A tryptophan, set in a loop between strands, is the most distinctive residue of this site on galectin. Beside it runs a strand of mixed hydrophobic and polar residues, and a 63-residue minibinder is modelled against both.

Target sequence: MASRFVLVKADVHCSWSKAPPRYRVYVNDELFAERTWIWRDVYLEENLQITADVGDYVISFHLIKPHRAELRVENVRVDIGPGHIVNGSTLRITE

Starting binder: MNLSNEEYVEMQLEVYKRLQKKAPDVKLGGKKRLSILQISEDIFLWRIEYRGKTFFIEYQRRR

Modelled complex:
Amino acid sequence: MASRFVLVKADVHCSWSKAPPRYRVYVNDELFAERTWIWRDVYLEENLQITADVGDYVISFHLIKPHRAELRVENVRVDIGPGHIVNGSTLRITE
Amino acid sequence: MNLSNEEYVEMQLEVYKRLQKKAPDVKLGGKKRLSILQISEDIFLWRIEYRGKTFFIEYQRRR
């Protein structure tokens, strides 16, 4: 079984008013990344550099202890590698 | 990315400082588009779009 490299991109925006929020990115149930967002009025193109076997992987973003903060994630997509996004959030690695 | 949360904050602050040298009017606020790609174990390439211009900044992790 050979692993495949896939670059997944997502457009992330976090609004906040009190303190810089923190969010997590999961691939299925595994913590992939945790980030503190210091910017205001910024769009971040997340680059998720994933190596995994053929299969389906749910990618999710979770805001930790929101303090009047909101997280918006849009346009989840595969930029490089053998895969595509199903139902807006599932990475399907195909070959 | 292969960074702790603390390292990620340090990277953001350092890149912000370097961006200020290139674009002195930049603030943490104001519309920007950012993309961060890890291109090697220790090197992170930032692409920053601000006021119609594109800036590239390489951040090298220190340890």
């Amino acid at each position: 079984m050979a692993s495949r490299f896939v670059l997944v991109k997502a457009d992330v925006h976090c609004s906040w008013s009190k303190a810089p929020p923190r969010y997590r990115v999961y691939v299925n149930d595994e913590l992939f990344a945790e980030r503190t967002w210091i910017w205001r009025d910024v769009y971040l193109e997340e680059n998720l550099q994933i190596t995994a076997d053929v299969g389906d992987y749910v990618i999710s973003f979770h805001l930790i202890k929101p303090h009047r903060a909101e997280l918006r994630v849009e346009n989840v997509r595969v930029d490089i590698g053998p895969g595509h996004i199903v139902n807006g959030s599932t990475l399907r690695i195909t070959e | 990315m292969n960074l702790s949360n603390e390292e990620y904050v340090e990277m953001q602050l350092e890149v912000y400082k370097r961006l200020q040298k290139k674009a002195p009017d930049v603030k943490l606020g104001g519309k920007k588009r950012l993309s961060i790609l890890q291109i090697s174990e220790d090197i992170f390439l930032w692409r920053i779009e601000y006021r119609g211009k594109t800036f590239f900044i390489e951040y090298q992790r220190r340890r």

Every structure here is a computational prediction, and every effect is calculated at the modelled interface rather than measured. At the start, the binder's first helix lies along the target from R35 to that tryptophan, W39. Its first strand pairs backbone to backbone with target Y43 and E45 and continues past N47 and Q49. Each mutant is made from, and compared with, the best design so far, called the baseline.

L34V edits the binder's first strand, where leucine rests on target W39 and V42. The change is predicted to boost binding and becomes the baseline. Valine keeps the backbone pairing and adds target W37 and L44, while binder L28 leaves the target's loop. Branched close to the backbone, valine favors strands and may let this one seat more snugly.

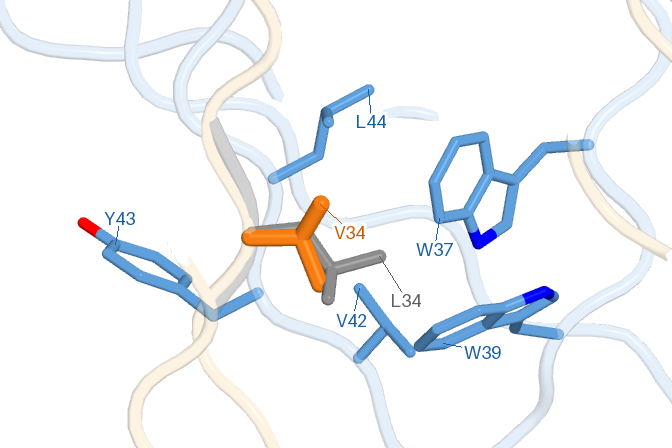
L34V among target W37, W39, V42 and L44, with the old side chain gray, the new one orange and target residues blue. Dashes in these pictures mark polar contacts in a single prediction; the text follows the consensus of the predictions, so the two can differ.

M1R+N5D+Q12S replaces two binder residues touching target R35, of which N5 also hydrogen-bonds to T36, and a glutamine bonded to the backbone of target T36 and I38. The mutant ranks worse. D5 gains a salt bridge to target R22, but R1 finds no stable partner and S12 loses the glutamine's hydrogen bonds. Those losses may outweigh the new charge pair.

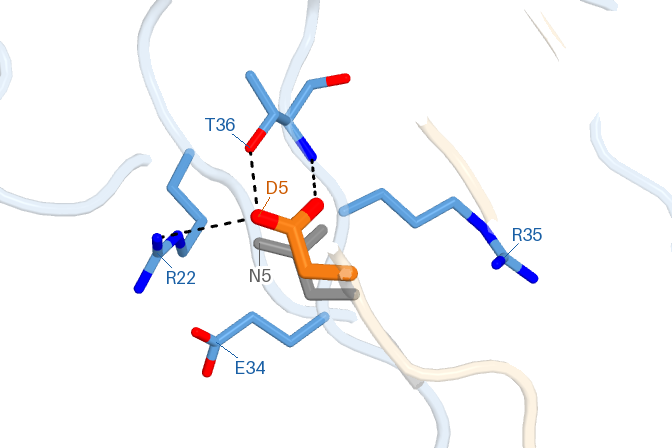
N5D beside target R22, E34, R35 and T36.

V34M lengthens the binder side chain lodged among target W37, W39, V42 and L44. It is predicted to be tolerated, with no real change, so valine stays. Methionine keeps the backbone pairing but gives up target W37 and L44, suggesting that a flexible chain can do without them.

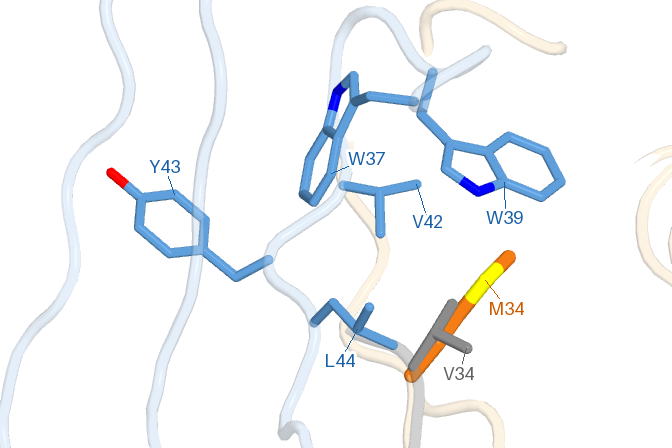
V34M with target W37, W39, V42, Y43 and L44.

I36Q+L37H+W46V alters three hydrophobic binder residues: I36 touches target W37, L37 lies on L7, N47 and Q49, and W46 meets both W37 and W39. The combination is predicted to be severely damaging, and the binder cannot be placed reliably. Two polar replacements and the loss of a large ring probably strip away too much nonpolar surface, though no single edit can be blamed.

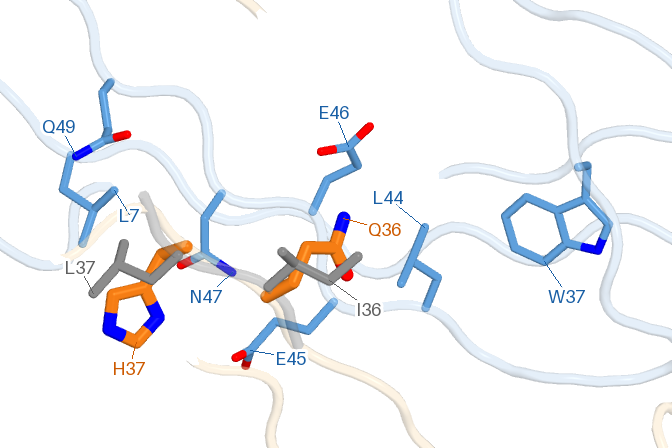
L37H and I36Q near target L7, W37, L44, N47 and Q49.

Q12H puts a ring in place of the binder glutamine that bonds to the backbone of target T36 and I38. The mutant ranks about the same and is not adopted. Histidine loses those side-chain bonds but still lies against target I38 and W39, so covering them may matter more than the bonds do.

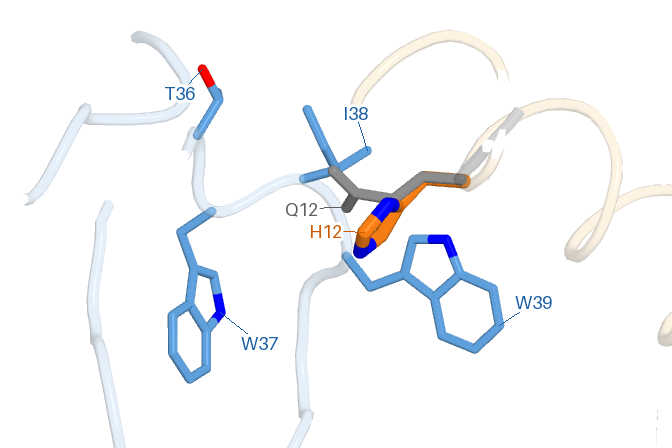
Q12H alongside target T36, W37, I38 and W39.

Y16S removes an aromatic ring from the binder's first helix, where it leans on target W39. This edit is expected to help and is carried forward. Serine only grazes the tryptophan, binder V15 and L19 lose contact with it, and the backbone of Q12 no longer bonds to it. Lost contacts do not themselves explain a gain, although the helix may have been crowding the loop.

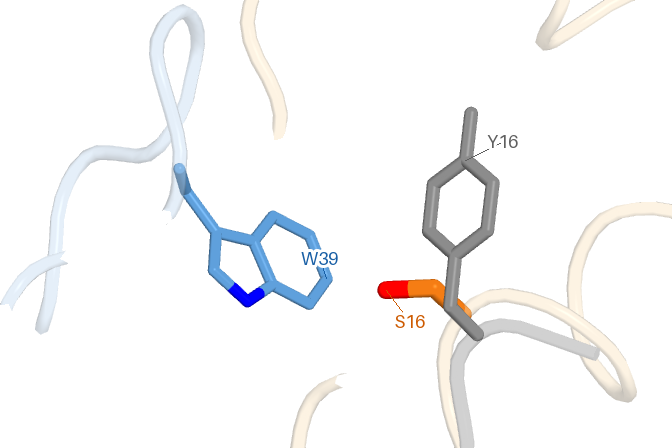
Y16S opposite target W39.

V34L restores the binder's original leucine where valine now touches target W39, V42 and L44. It is predicted to diminish binding sharply. Leucine retains the backbone pairing and loses target L44. Methionine lost that contact without penalty on an earlier baseline, so the likelier cause is shape: leucine's fork, one carbon farther out than valine's, may fit awkwardly.

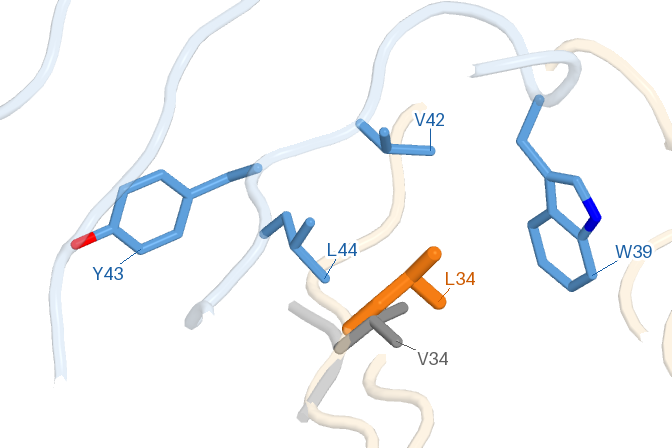
V34L against target W39, V42, Y43 and L44.

G30K+R33H+V34L combines the same replacement with edits to binder G30 and R33, which only brush target D41 and Y43, respectively. This mutant ranks far worse. H33 settles against target Y43, K30 remains peripheral, and L34 again misses target L44. The leucine alone could account for a drop of this size.

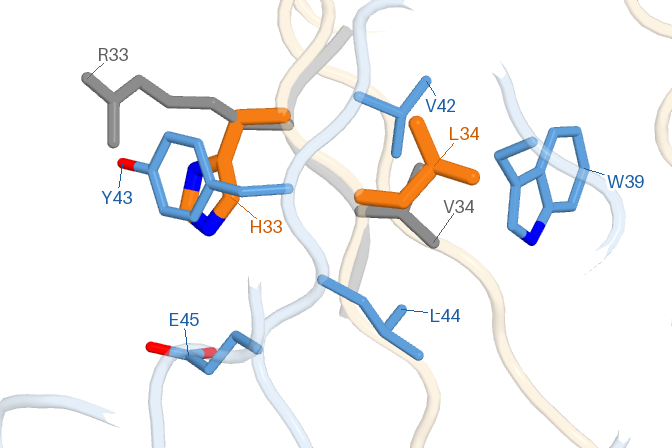
V34L and R33H with target W39, V42, Y43, L44 and E45.

L3Y+N5Q+K32R changes a binder leucine skirting target R35, the asparagine bonded to target T36, and a lysine that lies across target W39 and V42 while forming a salt bridge with D41. Together the edits are expected to hurt badly. No dependable binding geometry emerges, leaving the cause open. N5Q and K32R preserve chemical character but alter reach, which closely spaced polar contacts may not accommodate.

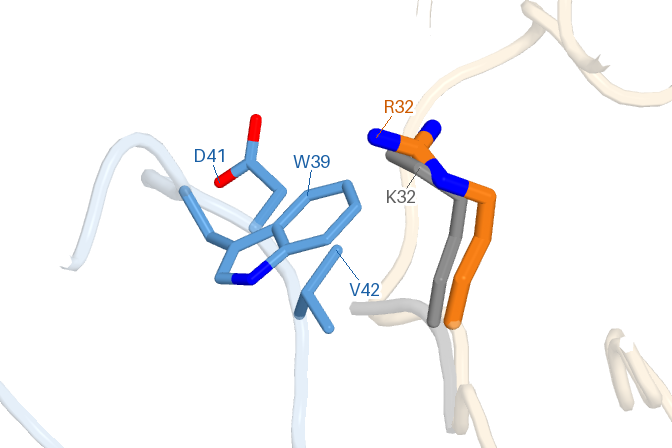
K32R near target W39, D41 and V42.

In Q12H+S35A+L37I, the binder's Q12 starts against target T36, I38 and W39, its S35 hydrogen-bonds to target E45 and N47, and its L37 covers target L7, N47 and Q49. The set is predicted to diminish binding greatly, and the binder's position becomes uncertain. Since histidine was tolerated on an earlier baseline, suspicion falls on the missing serine hydroxyl or the altered branching at binder position 37.

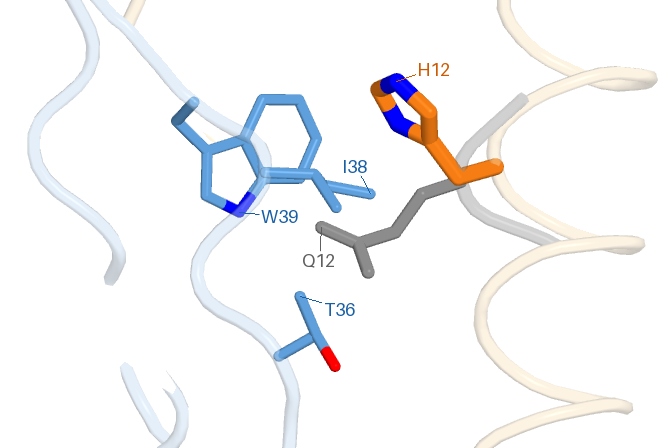
Q12H with target T36, I38 and W39.

G30K adds a positive side chain to a binder loop at the fringe of target D41. It is predicted to be damaging. No salt bridge forms, and binder Q12, V15 and L19 regain the contacts with target W39 that disappeared with Y16S. Glycine may allow a loop conformation that larger residues disfavor.

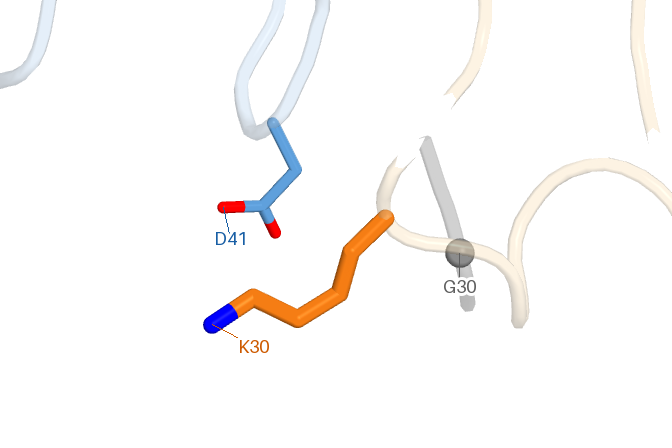
G30K and target D41.

S16F+V34L+T54V edits the binder serine that grazes target W39, the valine on target W39, V42 and L44, and a third-strand threonine with no lasting target contact. The result ranks far worse. F16 lies against target W39, and binder R47 loses its salt bridge to target E45. L34 does reach target L44 here, so that contact is no guarantee of success. Leucine's shape and renewed bulk on the helix are both plausible causes.

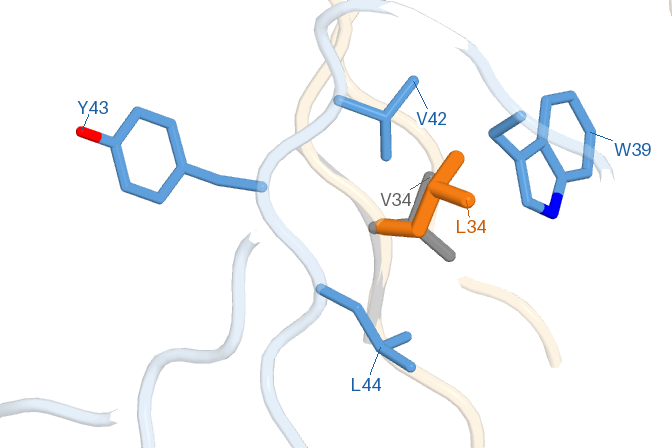
V34L among target W39, V42, Y43 and L44.

M1W+L3Y+K32G enlarges two binder residues near target R35 and removes the lysine side chain that meets target W39, D41 and V42. The mutant is predicted to be highly damaging. Y3 gains a hydrogen bond to target R35, but W1 leaves that residue, and G32 keeps only its backbone bond to target Y43. Glycine probably loosens the strand as well as removing its contacts.

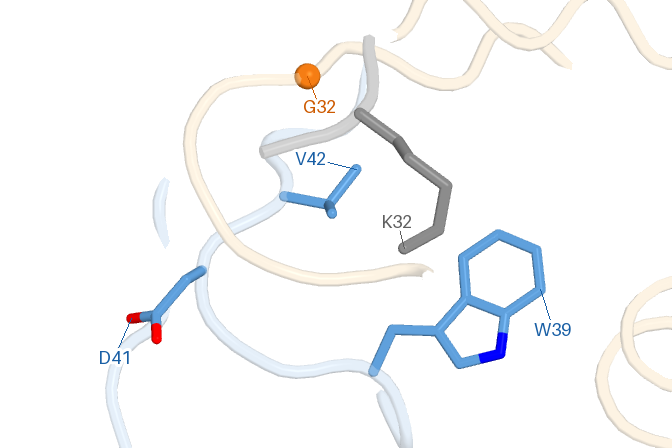
K32G beside target W39, D41 and V42.

K32M+V34I+F56Y changes that same binder lysine, the valine on target W39, V42 and L44, and a phenylalanine without a steady target partner. It is expected to hurt. I34 keeps valine's contacts and adds target W37, whereas M32 loses target D41 and V42, and Y56 stays uninvolved. The lysine's loss is a reasonable suspect, but it is not isolated.

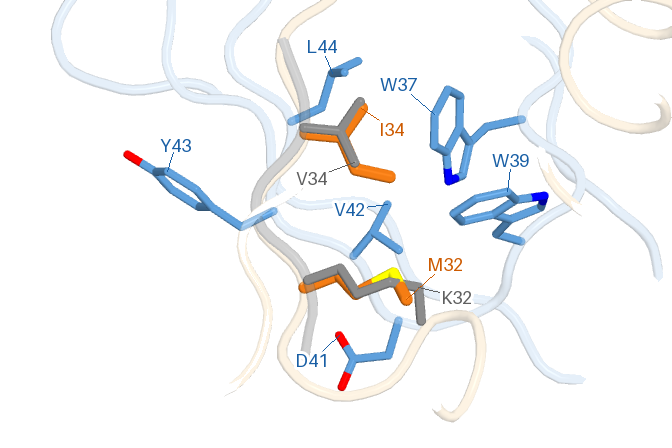
V34I and K32M with target W37, W39, D41, V42 and L44.

G30Q places a neutral polar side chain on the binder glycine that skims target D41. This mutant ranks worse. Glutamine hardly engages the aspartate, and the same helix contacts with target W39 return as with G30K. The parallel points to the loss of glycine, more than to charge, as the likely cost.

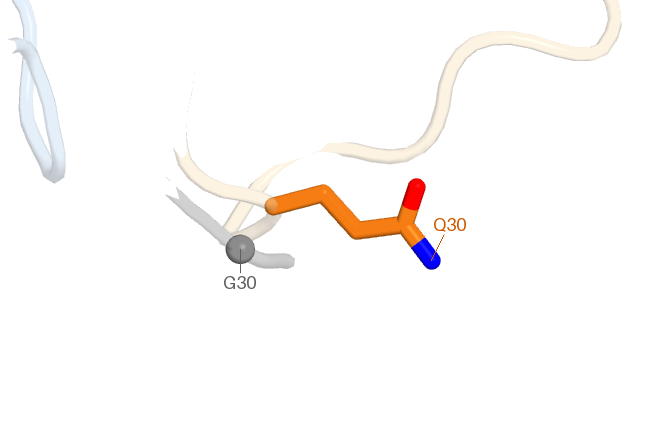
G30Q on the binder, with no target residue near enough to be drawn.

Q12L+A23V+L28K replaces the binder glutamine that bonds to target T36 and touches I38 and W39, along with two residues that make no consistent target contact. The combination is predicted to be advantageous and becomes the baseline. L12 gives up the hydrogen bond but stays on target I38 and W39, while V23 and K28 remain off the interface. Leucine plausibly suits those nonpolar neighbors, although the other edits could contribute through the binder's fold.

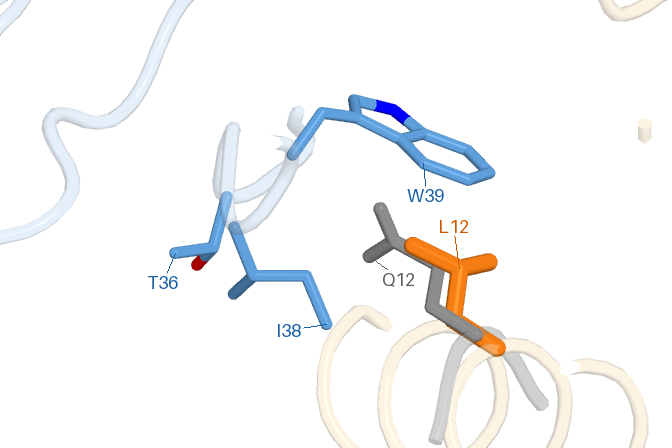
Q12L facing target T36, I38 and W39.

S4N+Y8D+R47M alters binder S4, at the margin of target R35, Y8, which rests on that arginine, and R47, which forms a salt bridge with target E45. It is expected to hurt severely, and no trustworthy complex is obtained. Losing both the aromatic contact and the charge pair may be responsible, and an aspartate near the target's arginine evidently does not rescue the set.

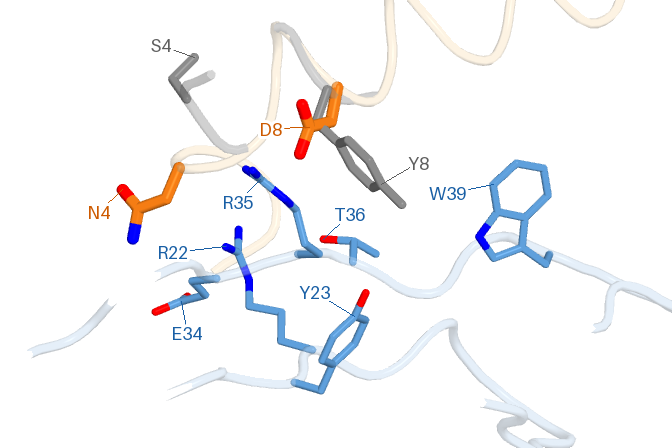
Y8D and S4N, laid onto the baseline's pose, near target R22, Y23, E34, R35 and T36.

M1Y+K32Y+R47A changes binder M1, whose backbone bonds to target R35, K32, which pairs with target D41 and Y43 and touches V42, and the arginine bridged to target E45. The mutant ranks far worse, with no well-defined placement on the target. Removing two positive charges near acidic target residues is a likely cost, though the individual effects cannot be separated.

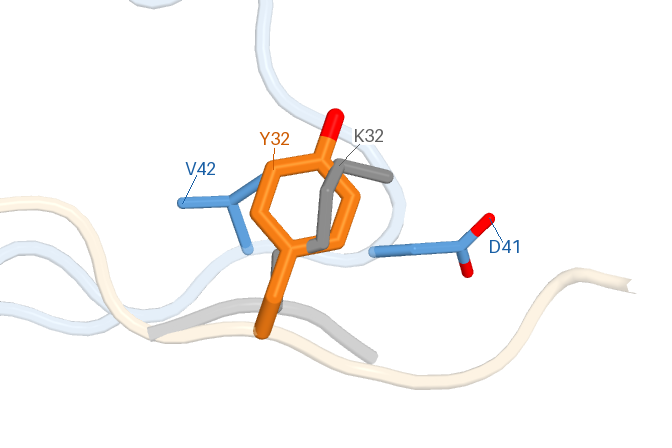
K32Y next to target D41 and V42.

The best design overall carries Q12L+Y16S+A23V+L28K+L34V. It ranks far better than the starting binder, and its interface is predicted with confidence.

Final binder: MNLSNEEYVEMLLEVSKRLQKKVPDVKKGGKKRVSILQISEDIFLWRIEYRGKTFFIEYQRRR

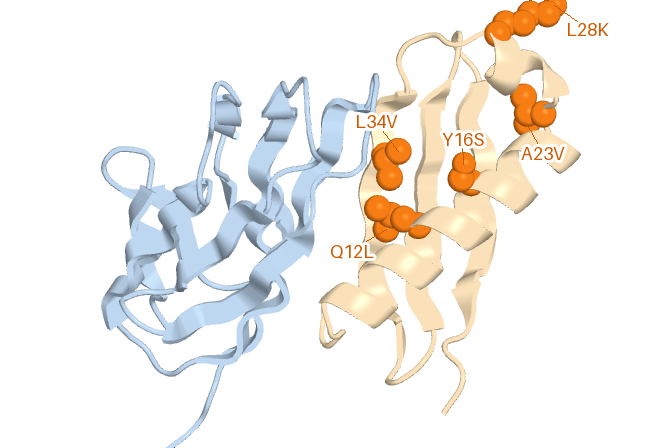
The final complex, with the target pale blue, the binder pale orange and side chains that differ from the start shown as orange spheres.

The predictions favor a binder whose strand, from position 32 to 38, makes backbone hydrogen bonds along target D41, Y43, E45, N47 and Q49. At binder position 34 they favor valine against target W39, V42 and L44, tolerate methionine and disfavor leucine. The best design also keeps lysine at 32 near target D41, a serine hydroxyl at 35 for target E45 and N47, and leucine at 37 against target L7. From the binder's second strand, W46 meets target W39 and R47 pairs with target E45. Support for these five residues is less direct, because each is changed only alongside other edits.

On the binder's first helix, the favored arrangement has N5 hydrogen-bonded to target T36, Y8 against target R35, a side chain such as leucine at 12 covering target I38 and W39, and a small residue at 16. The predictions argue against an aromatic ring at binder position 16, against replacing the loop glycine at 30, and against removing several hydrophobic or charged contacts at once. Around target W39, they appear to reward a good fit more than additional contact.